# Fitting a helical minibinder to Salmolysin

The starting design is a 73-residue minibinder that rests its first and third helices against Salmolysin from Dorea.

Starting design: SLLDNMKLELQVYRGYVSQYPDDDDSDDAQYARRLVSDAEAAVALYDNDGDEEGFSNFIRAAVSFFLFVRRNS

Target, possibly one domain of the full protein: MKEEDRKIGPEIHCTDLKLSRNLSAHVRKSGVDEVTMMHGWIIRYLYENREQDIFQKDIEQRFAVGRSTVTNLIQLMEKKGFVKRESVKQDARLKKVILTEKGIASQESFEDIVEHIEEELSEGISEEELHIFYKVLDRINQNVKKYEVR

Computed backbone of the complex, before any changes:
């Protein structure tokens, strides 16, 4: 394809489709449990804050997610062995949410997959080239906003 | 079921994006709304035929949500 025939929109769309299929293929090949793949945000949150007591209400507030949704998610993760709930001594109704050994391992595996994909995608691309690429994306987004049609 | 898990996660995305006021047109708000829209389409596609593309599209949305939350934390 000649350089002057390339358009920003189609180029980005085509690359996005390729990235999506690549991600799906890597995830499928990895054998990582679907709970880890779909609910990684909560596993990461629990992992990063594992030095403190984290309660269901903290998750609700941090992510602005309804109580019933968080309860169902925690129940699923507990059933699958990723978390456990423990009562505090002062109030048996107050239960902290704790990553199990399986939950900790799943966080580490998920981060490894994400980092591996990034390393492959960036192979042969310098840090300076990536920096310029991100700046170009930022400018394109700014132009879209600047010339936005009502 | 796998579909039930997808629907549960979709509820999370909807809740999270509701933090942005309806008139917030920031890049983050627009991206978050697009993630929800993409996840909804993926669920619908999977729900109809068990389409592998629906599942693949949903996993993309899930990883994107993970990275979005990570970047903004």
């Amino acid at each position: 394809m000649k350089e002057e025939d390339r358009k920003i929109g189609p180029e980005i769309h085509c690359t996005d489709l390729k990235l999506s299929r690549n991600l799906s293929a890597h995830v499928r090949k990895s054998g990582v449990d679907e709970v880890t793949m779909m609910h990684g945000w909560i596993i990461r949150y629990l992992y990063e804050n594992r030095e403190q007591d984290i309660f269901q209400k903290d998750i609700e507030q941090r992510f602005a997610v309804g109580r019933s949704t968080v309860t169902n998610l925690i129940q699923l993760m507990e059933k699958k062995g990723f978390v456990k709930r423990e009562s505090v001594k002062q109030d048996a109704r107050l239960k902290k949410v704790i990553l199990t050994e399986k939950g900790i391992a799943s966080q580490e595996s998920f981060e490894d997959i994400v980092e591996h994909i990034e390393e492959e995608l960036s192979e042969g691309i310098s840090e300076e080239e990536l920096h310029i690429f991100y700046k170009v994306l930022d400018r394109i987004n700014q132009n879209v906003k600047k010339y936005e049609v009502r | 079921s796998l579909l039930d898990n997808m629907k549960l996660e979709l509820q999370v995305y909807r809740g999270y994006v509701s933090q942005y006021p309806d008139d917030d047109d920031s890049d983050d708000a627009q991206y978050a709304r697009r993630l929800v829209s993409d996840a909804e389409a993926a669920v619908a596609l999977y729900d109809n035929d068990g389409d592998e593309e629906g599942f693949s599209n949903f996993i993309r949305a899930a990883v994107s949500f993970f990275l979005f939350v990570r970047r903004n934390s």

Binder helix 1 runs past target H39, W41, F63 and L73. Helix 3 covers target L23, M37, M38 and F110, with salt bridges around the edges. Every structure and binding outcome described here is computed rather than measured.

## 1. E9Q

In helix 1, binder E9 hydrogen-bonds to target H39 and W41. What is the verdict on E9Q?

Unfavorable, with weaker predicted binding. Glutamine bonds to target H39 and the backbone of M38, but not to W41, which also loses contact with binder F65. Removing the charge while keeping the length seems to disturb the local fit.

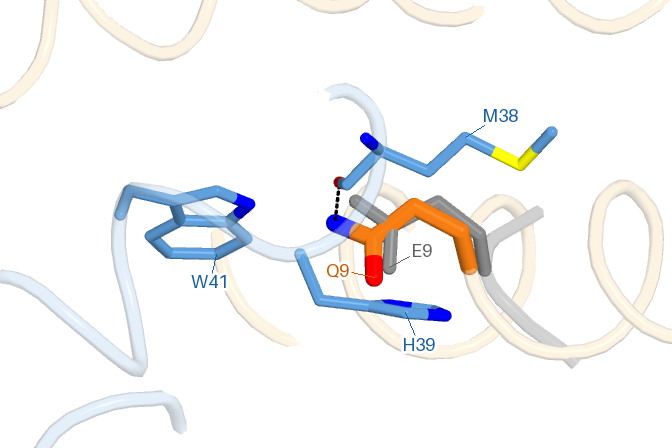
E9Q, with the old side chain gray, the new one orange, and target M38, H39 and W41 blue. Here and below, any dashes link polar atoms that lie close in one sampled model; the text goes by what most predictions agree on, which may be fewer bonds.

## 2. R60V

In helix 3, binder R60 forms a salt bridge with target D16 and touches S20 and L23. How does R60V stack up against the starting design?

Roughly level in predicted binding. Valine keeps only the contact with target S20, suggesting that the salt bridge adds little. The starting design stays.

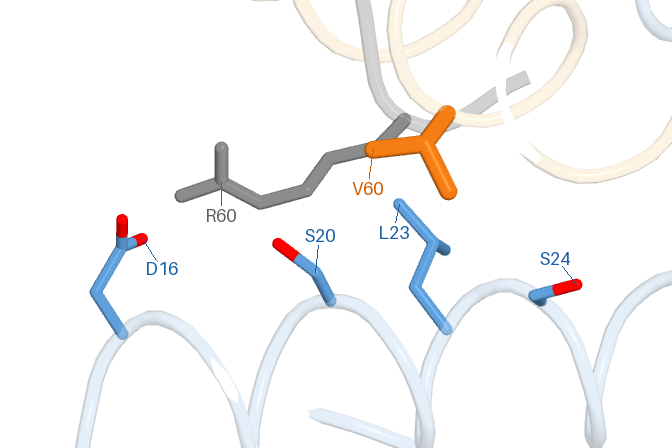
R60V beside target D16, S20, L23 and S24.

## 3. E9S+R60V

Binder E9 bonds to target H39 and W41, while binder R60 pairs with target D16. What is the expected effect of E9S+R60V?

It is expected to enhance binding, and both replacements carry forward. Serine bonds to target H39 and touches M38, while valine meets S20. Binder Y13 and Y16 now lie against target W41, and Y13 bonds to the target's M38 backbone. Since R60V alone changes little, the small serine probably helps by letting helix 1 settle closer.

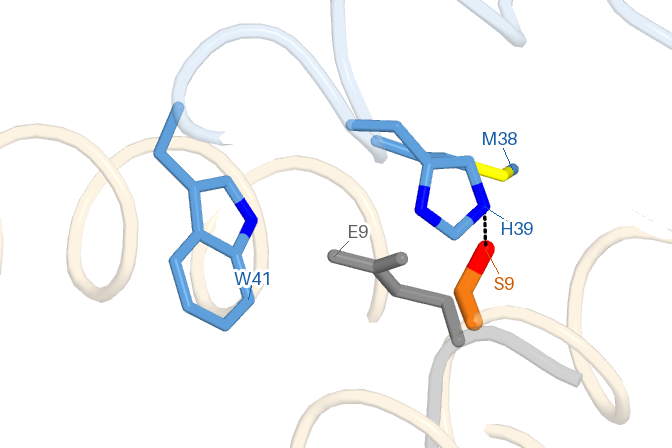
E9S beside target M38, H39 and W41.

## 4. F66Y

Binder F66, in helix 3, nestles among target G40, W41, F110 and E111. Would F66Y tighten or loosen the grip?

Likely neither, by prediction, so F66 stays. Tyrosine keeps those contacts, touches target R44 and bonds to Q107 and E111. The new bonds may only repay the cost of taking its hydroxyl out of water.

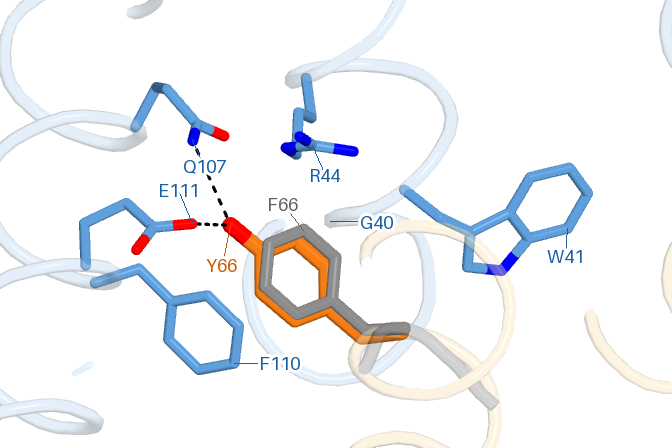
F66Y among target W41, R44, Q107, F110 and E111.

## 5. S56D

Binder S56, in helix 3, only grazes target S24 and R28. What is the verdict on S56D?

Favorable: predicted binding improves, and D56 is kept. Aspartate rests against target S24 and forms a salt bridge with R28, a charge pairing that probably explains the gain.

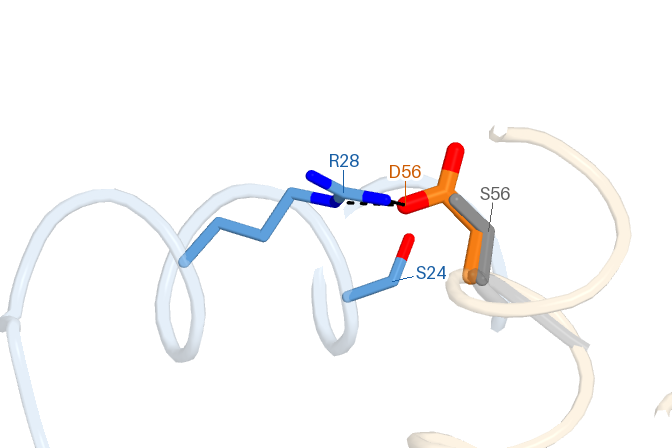
S56D beside target S24 and R28.

## 6. V60I

Binder V60 now touches target S20 and L23. How does V60I compare with the best design so far?

Far behind it in predicted binding. Isoleucine trades target L23 for S24, and contacts shift as far away as helix 1. Long, flexible arginine is tolerated here in the starting design, so the trouble may be extra branched bulk near the backbone.

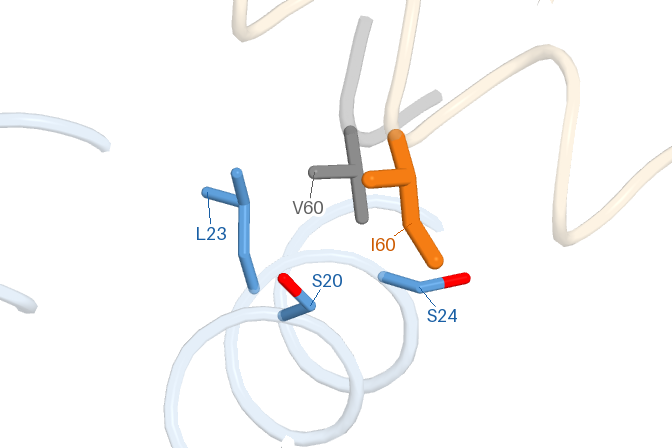
V60I beside target S20, L23 and S24.

## 7. M6Y+Y13D

In helix 1, binder M6 brushes target M38, while binder Y13 bonds to that residue's backbone and leans on target W41. What should we expect from M6Y+Y13D?

Binding is expected to diminish greatly. The new tyrosine touches target M38 and the aspartate bonds to W41, but the backbone bond and ring packing disappear. Losing binder Y13 is a plausible cause, though neither replacement is tested alone.

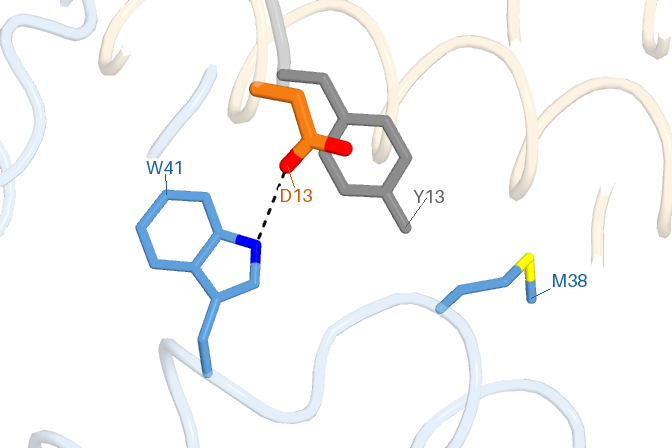
Y13D beside target M38 and W41.

## 8. Y13M+F66N

Binder Y13 and F66 both touch target W41, along with M38 and F110 respectively. Would Y13M+F66N tighten or loosen the grip?

Loosen it, by prediction. Methionine makes no lasting target contact, while asparagine keeps most of the old neighbors and bonds to target R44. The loss of either aromatic ring could be responsible.

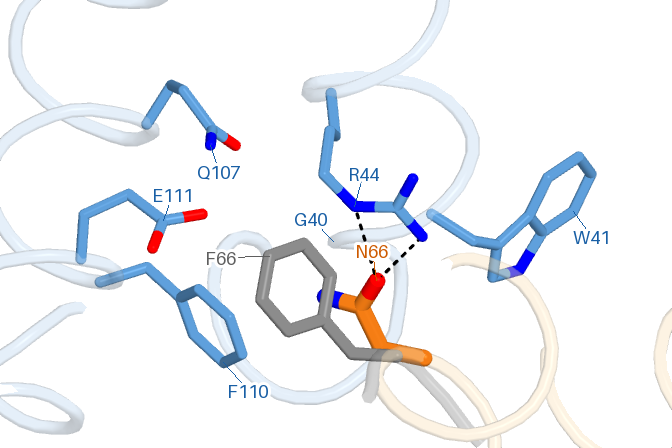
F66N among target G40, W41, R44 and F110.

## 9. A62F

Binder A62, in helix 3, scarcely reaches target M37 and M38. What is the verdict on A62F?

Unfavorable, with weaker modelled binding. The ring contacts target M37, G40, W41 and F110, but binder S9 and Y13 lose their hydrogen bonds to the target. The added bulk may displace helix 1.

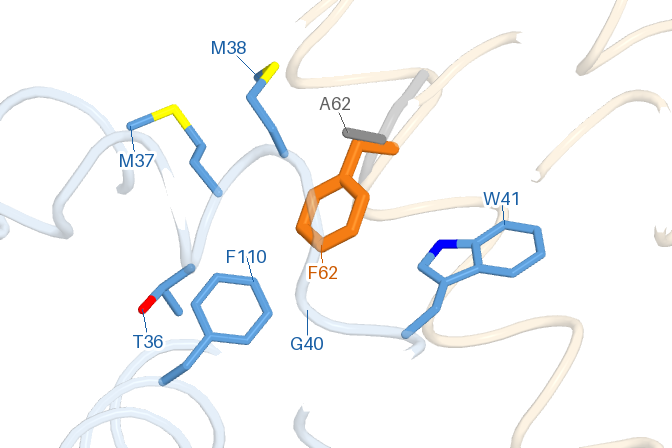
A62F among target M37, M38, G40, W41 and F110.

## 10. L8Y

Binder L8, in helix 1, lies against target N72 and L73. How does L8Y stack up against the best design so far?

Behind it in predicted binding. Tyrosine touches the same residues, but binder Y16 leaves target W41 and binder R70 loses its salt bridge to target E115. The larger side chain may shift how the binder sits.

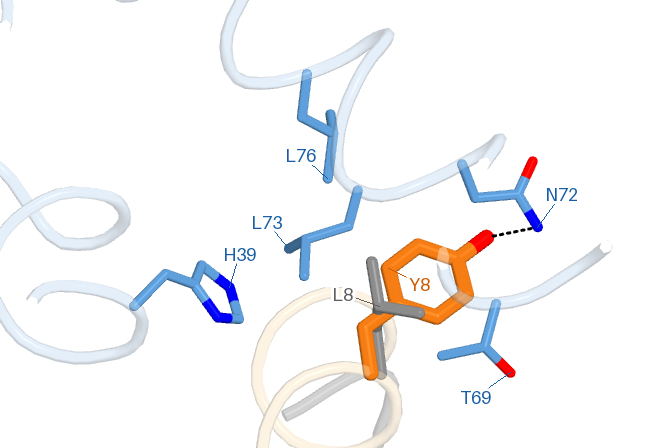
L8Y near target T69, N72, L73 and L76.

## 11. S64Y

Binder S64, in helix 3, has no consistent contact with the target. What is the expected effect of S64Y?

It is expected to enhance binding, and Y64 carries forward. The ring reaches target L23, probably covering hydrophobic surface that serine leaves exposed.

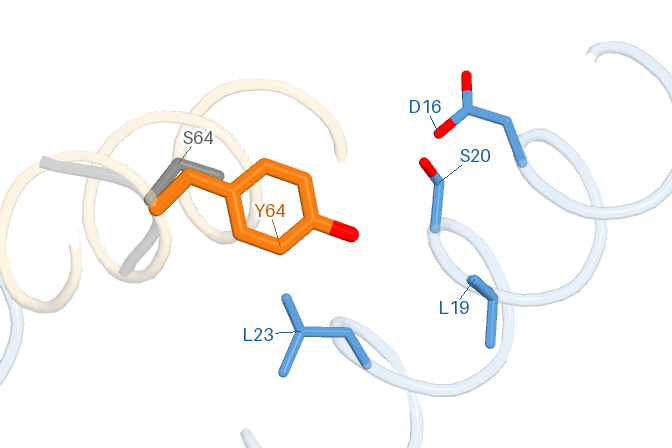
S64Y near target D16, L19, S20 and L23.

## 12. F58Y

Binder F58, in helix 3, rests on target M38. Would F58Y tighten or loosen the grip?

Neither, the prediction suggests, and F58 stays. Tyrosine keeps the contact, so the ring seems to be what matters. Binder S9 loses its bond to target H39 with no evident net penalty.

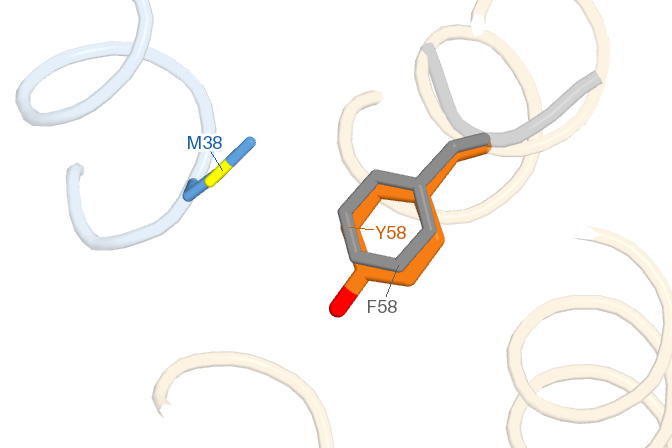
F58Y beside target M38.

## 13. V60S+F66Y

Binder V60 touches target S20 and L23, and binder F66 sits by target W41 and F110. What is the verdict on V60S+F66Y?

Unfavorable: predicted binding weakens. Serine bonds to the backbone of target S20 but gives up L23, while tyrosine again bonds to Q107 and E111. Because F66Y alone is neutral in an earlier variant, lost hydrophobic packing at binder position 60 is the likelier cause.

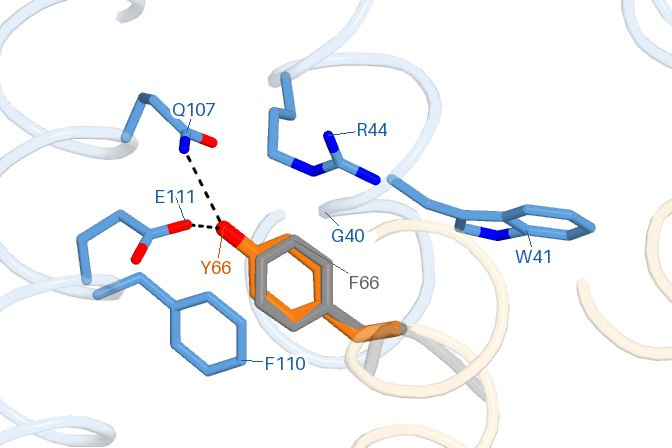
F66Y among target W41, Q107, F110 and E111.

## 14. N5L

Binder N5, in helix 1, hydrogen-bonds to target E34. How does N5L compare with the best design so far?

Roughly level in computed binding, so N5 stays. Leucine lies against target E34, V35 and M38, and this packing apparently offsets the lost bond.

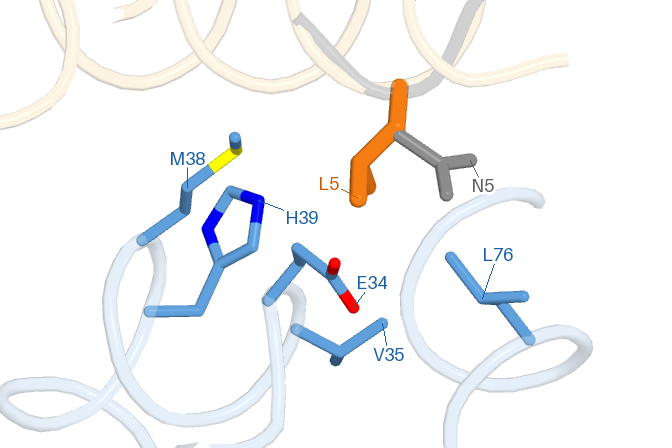
N5L near target E34, V35 and M38.

## 15. V63L

Binder V63, in helix 3, fits against target L23 and F110. What effect should V63L have?

It is expected to diminish binding sharply. Leucine keeps target L23 but loses F110, and helix 1 contacts rearrange. Both side chains are hydrophobic, so the site probably needs valine's compact shape.

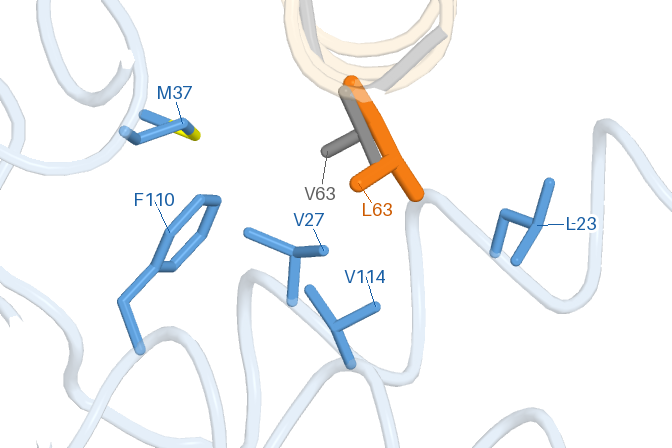
V63L among target L23, V27, M37, F110 and V114.

## 16. L2Y+E52M

Binder L2, in helix 1, touches target E34. Binder E52, in helix 3, holds target R28 through a salt bridge and a backbone hydrogen bond. Would L2Y+E52M tighten or loosen the grip?

The modelled grip loosens. Tyrosine still touches target E34, but methionine hardly meets R28. The lost charge pair is a reasonable suspect, although the two effects cannot be separated.

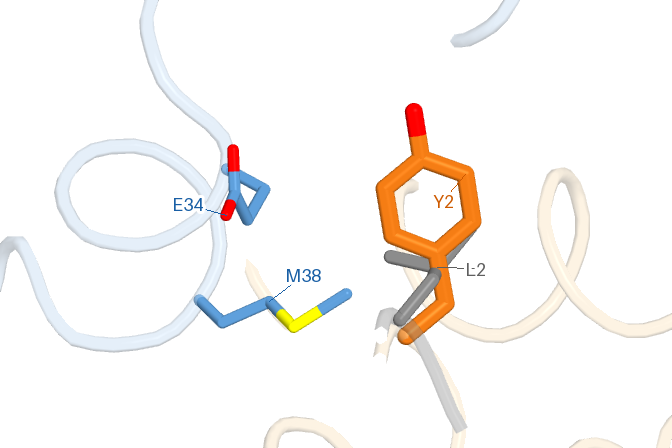
L2Y beside target E34 and M38.

## 17. D56Y

Binder D56 touches target S24 and pairs with R28. What is the verdict on D56Y?

Unfavorable, with weaker predicted binding. Tyrosine lies against target V27 and R28 but cannot form a salt bridge. Aspartate outranks both serine and tyrosine here, which points to its charge.

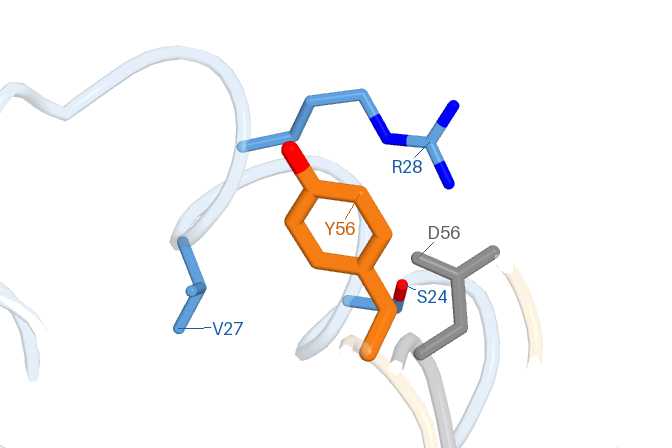
D56Y beside target S24, V27 and R28.

## 18. I59L

Binder I59, in helix 3, contacts target S24, V27 and M37. How does I59L stack up against the best design so far?

Behind it in predicted binding. Leucine keeps target M37 but exchanges S24 and V27 for R28. The two side chains are the same size, so branching probably decides the fit.

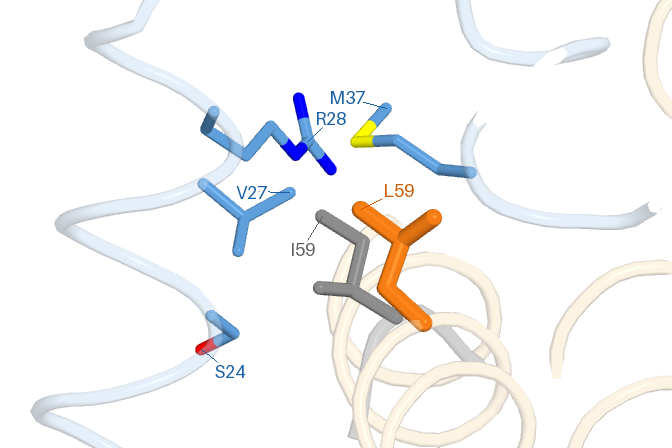
I59L among target S24, V27, R28 and M37.

## What this target wants from a binder

The best design overall carries E9S+S56D+R60V+S64Y. It ranks far above the start in predicted binding, and its interface is modelled with confidence.

Its sequence: SLLDNMKLSLQVYRGYVSQYPDDDDSDDAQYARRLVSDAEAAVALYDNDGDEEGFDNFIVAAVYFFLFVRRNS

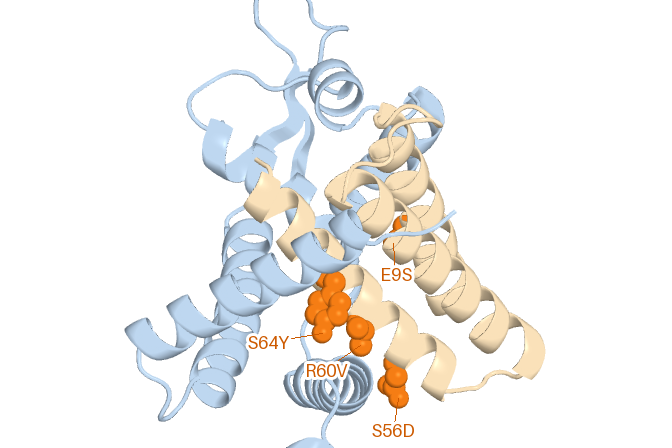
The final complex, with the target pale blue, the binder pale orange and the side chains that differ from the start as orange spheres.

On binder helix 1, the predictions favor a small serine at position 9 beside target H39, and leucine over tyrosine at 8. Binder Y13 and Y16 cover target W41, although Y13 is only tested in paired replacements and Y16 is never varied.

On helix 3, they favor closely fitted hydrophobic side chains, I59, V60 and V63, against the target surface around L23, V27, M37 and F110. Binder Y64 extends that cover, and D56 joins E52 in offering negative charge to target R28. Binder positions 58 and 66 accept phenylalanine or tyrosine.

The predictions disfavor a large ring at binder position 62, losing the acid at 56, and even the modest changes I59L, V60I and V63L. Extra bulk seems to pay where there is room, as at 64, but to cost where it unsettles an existing fit.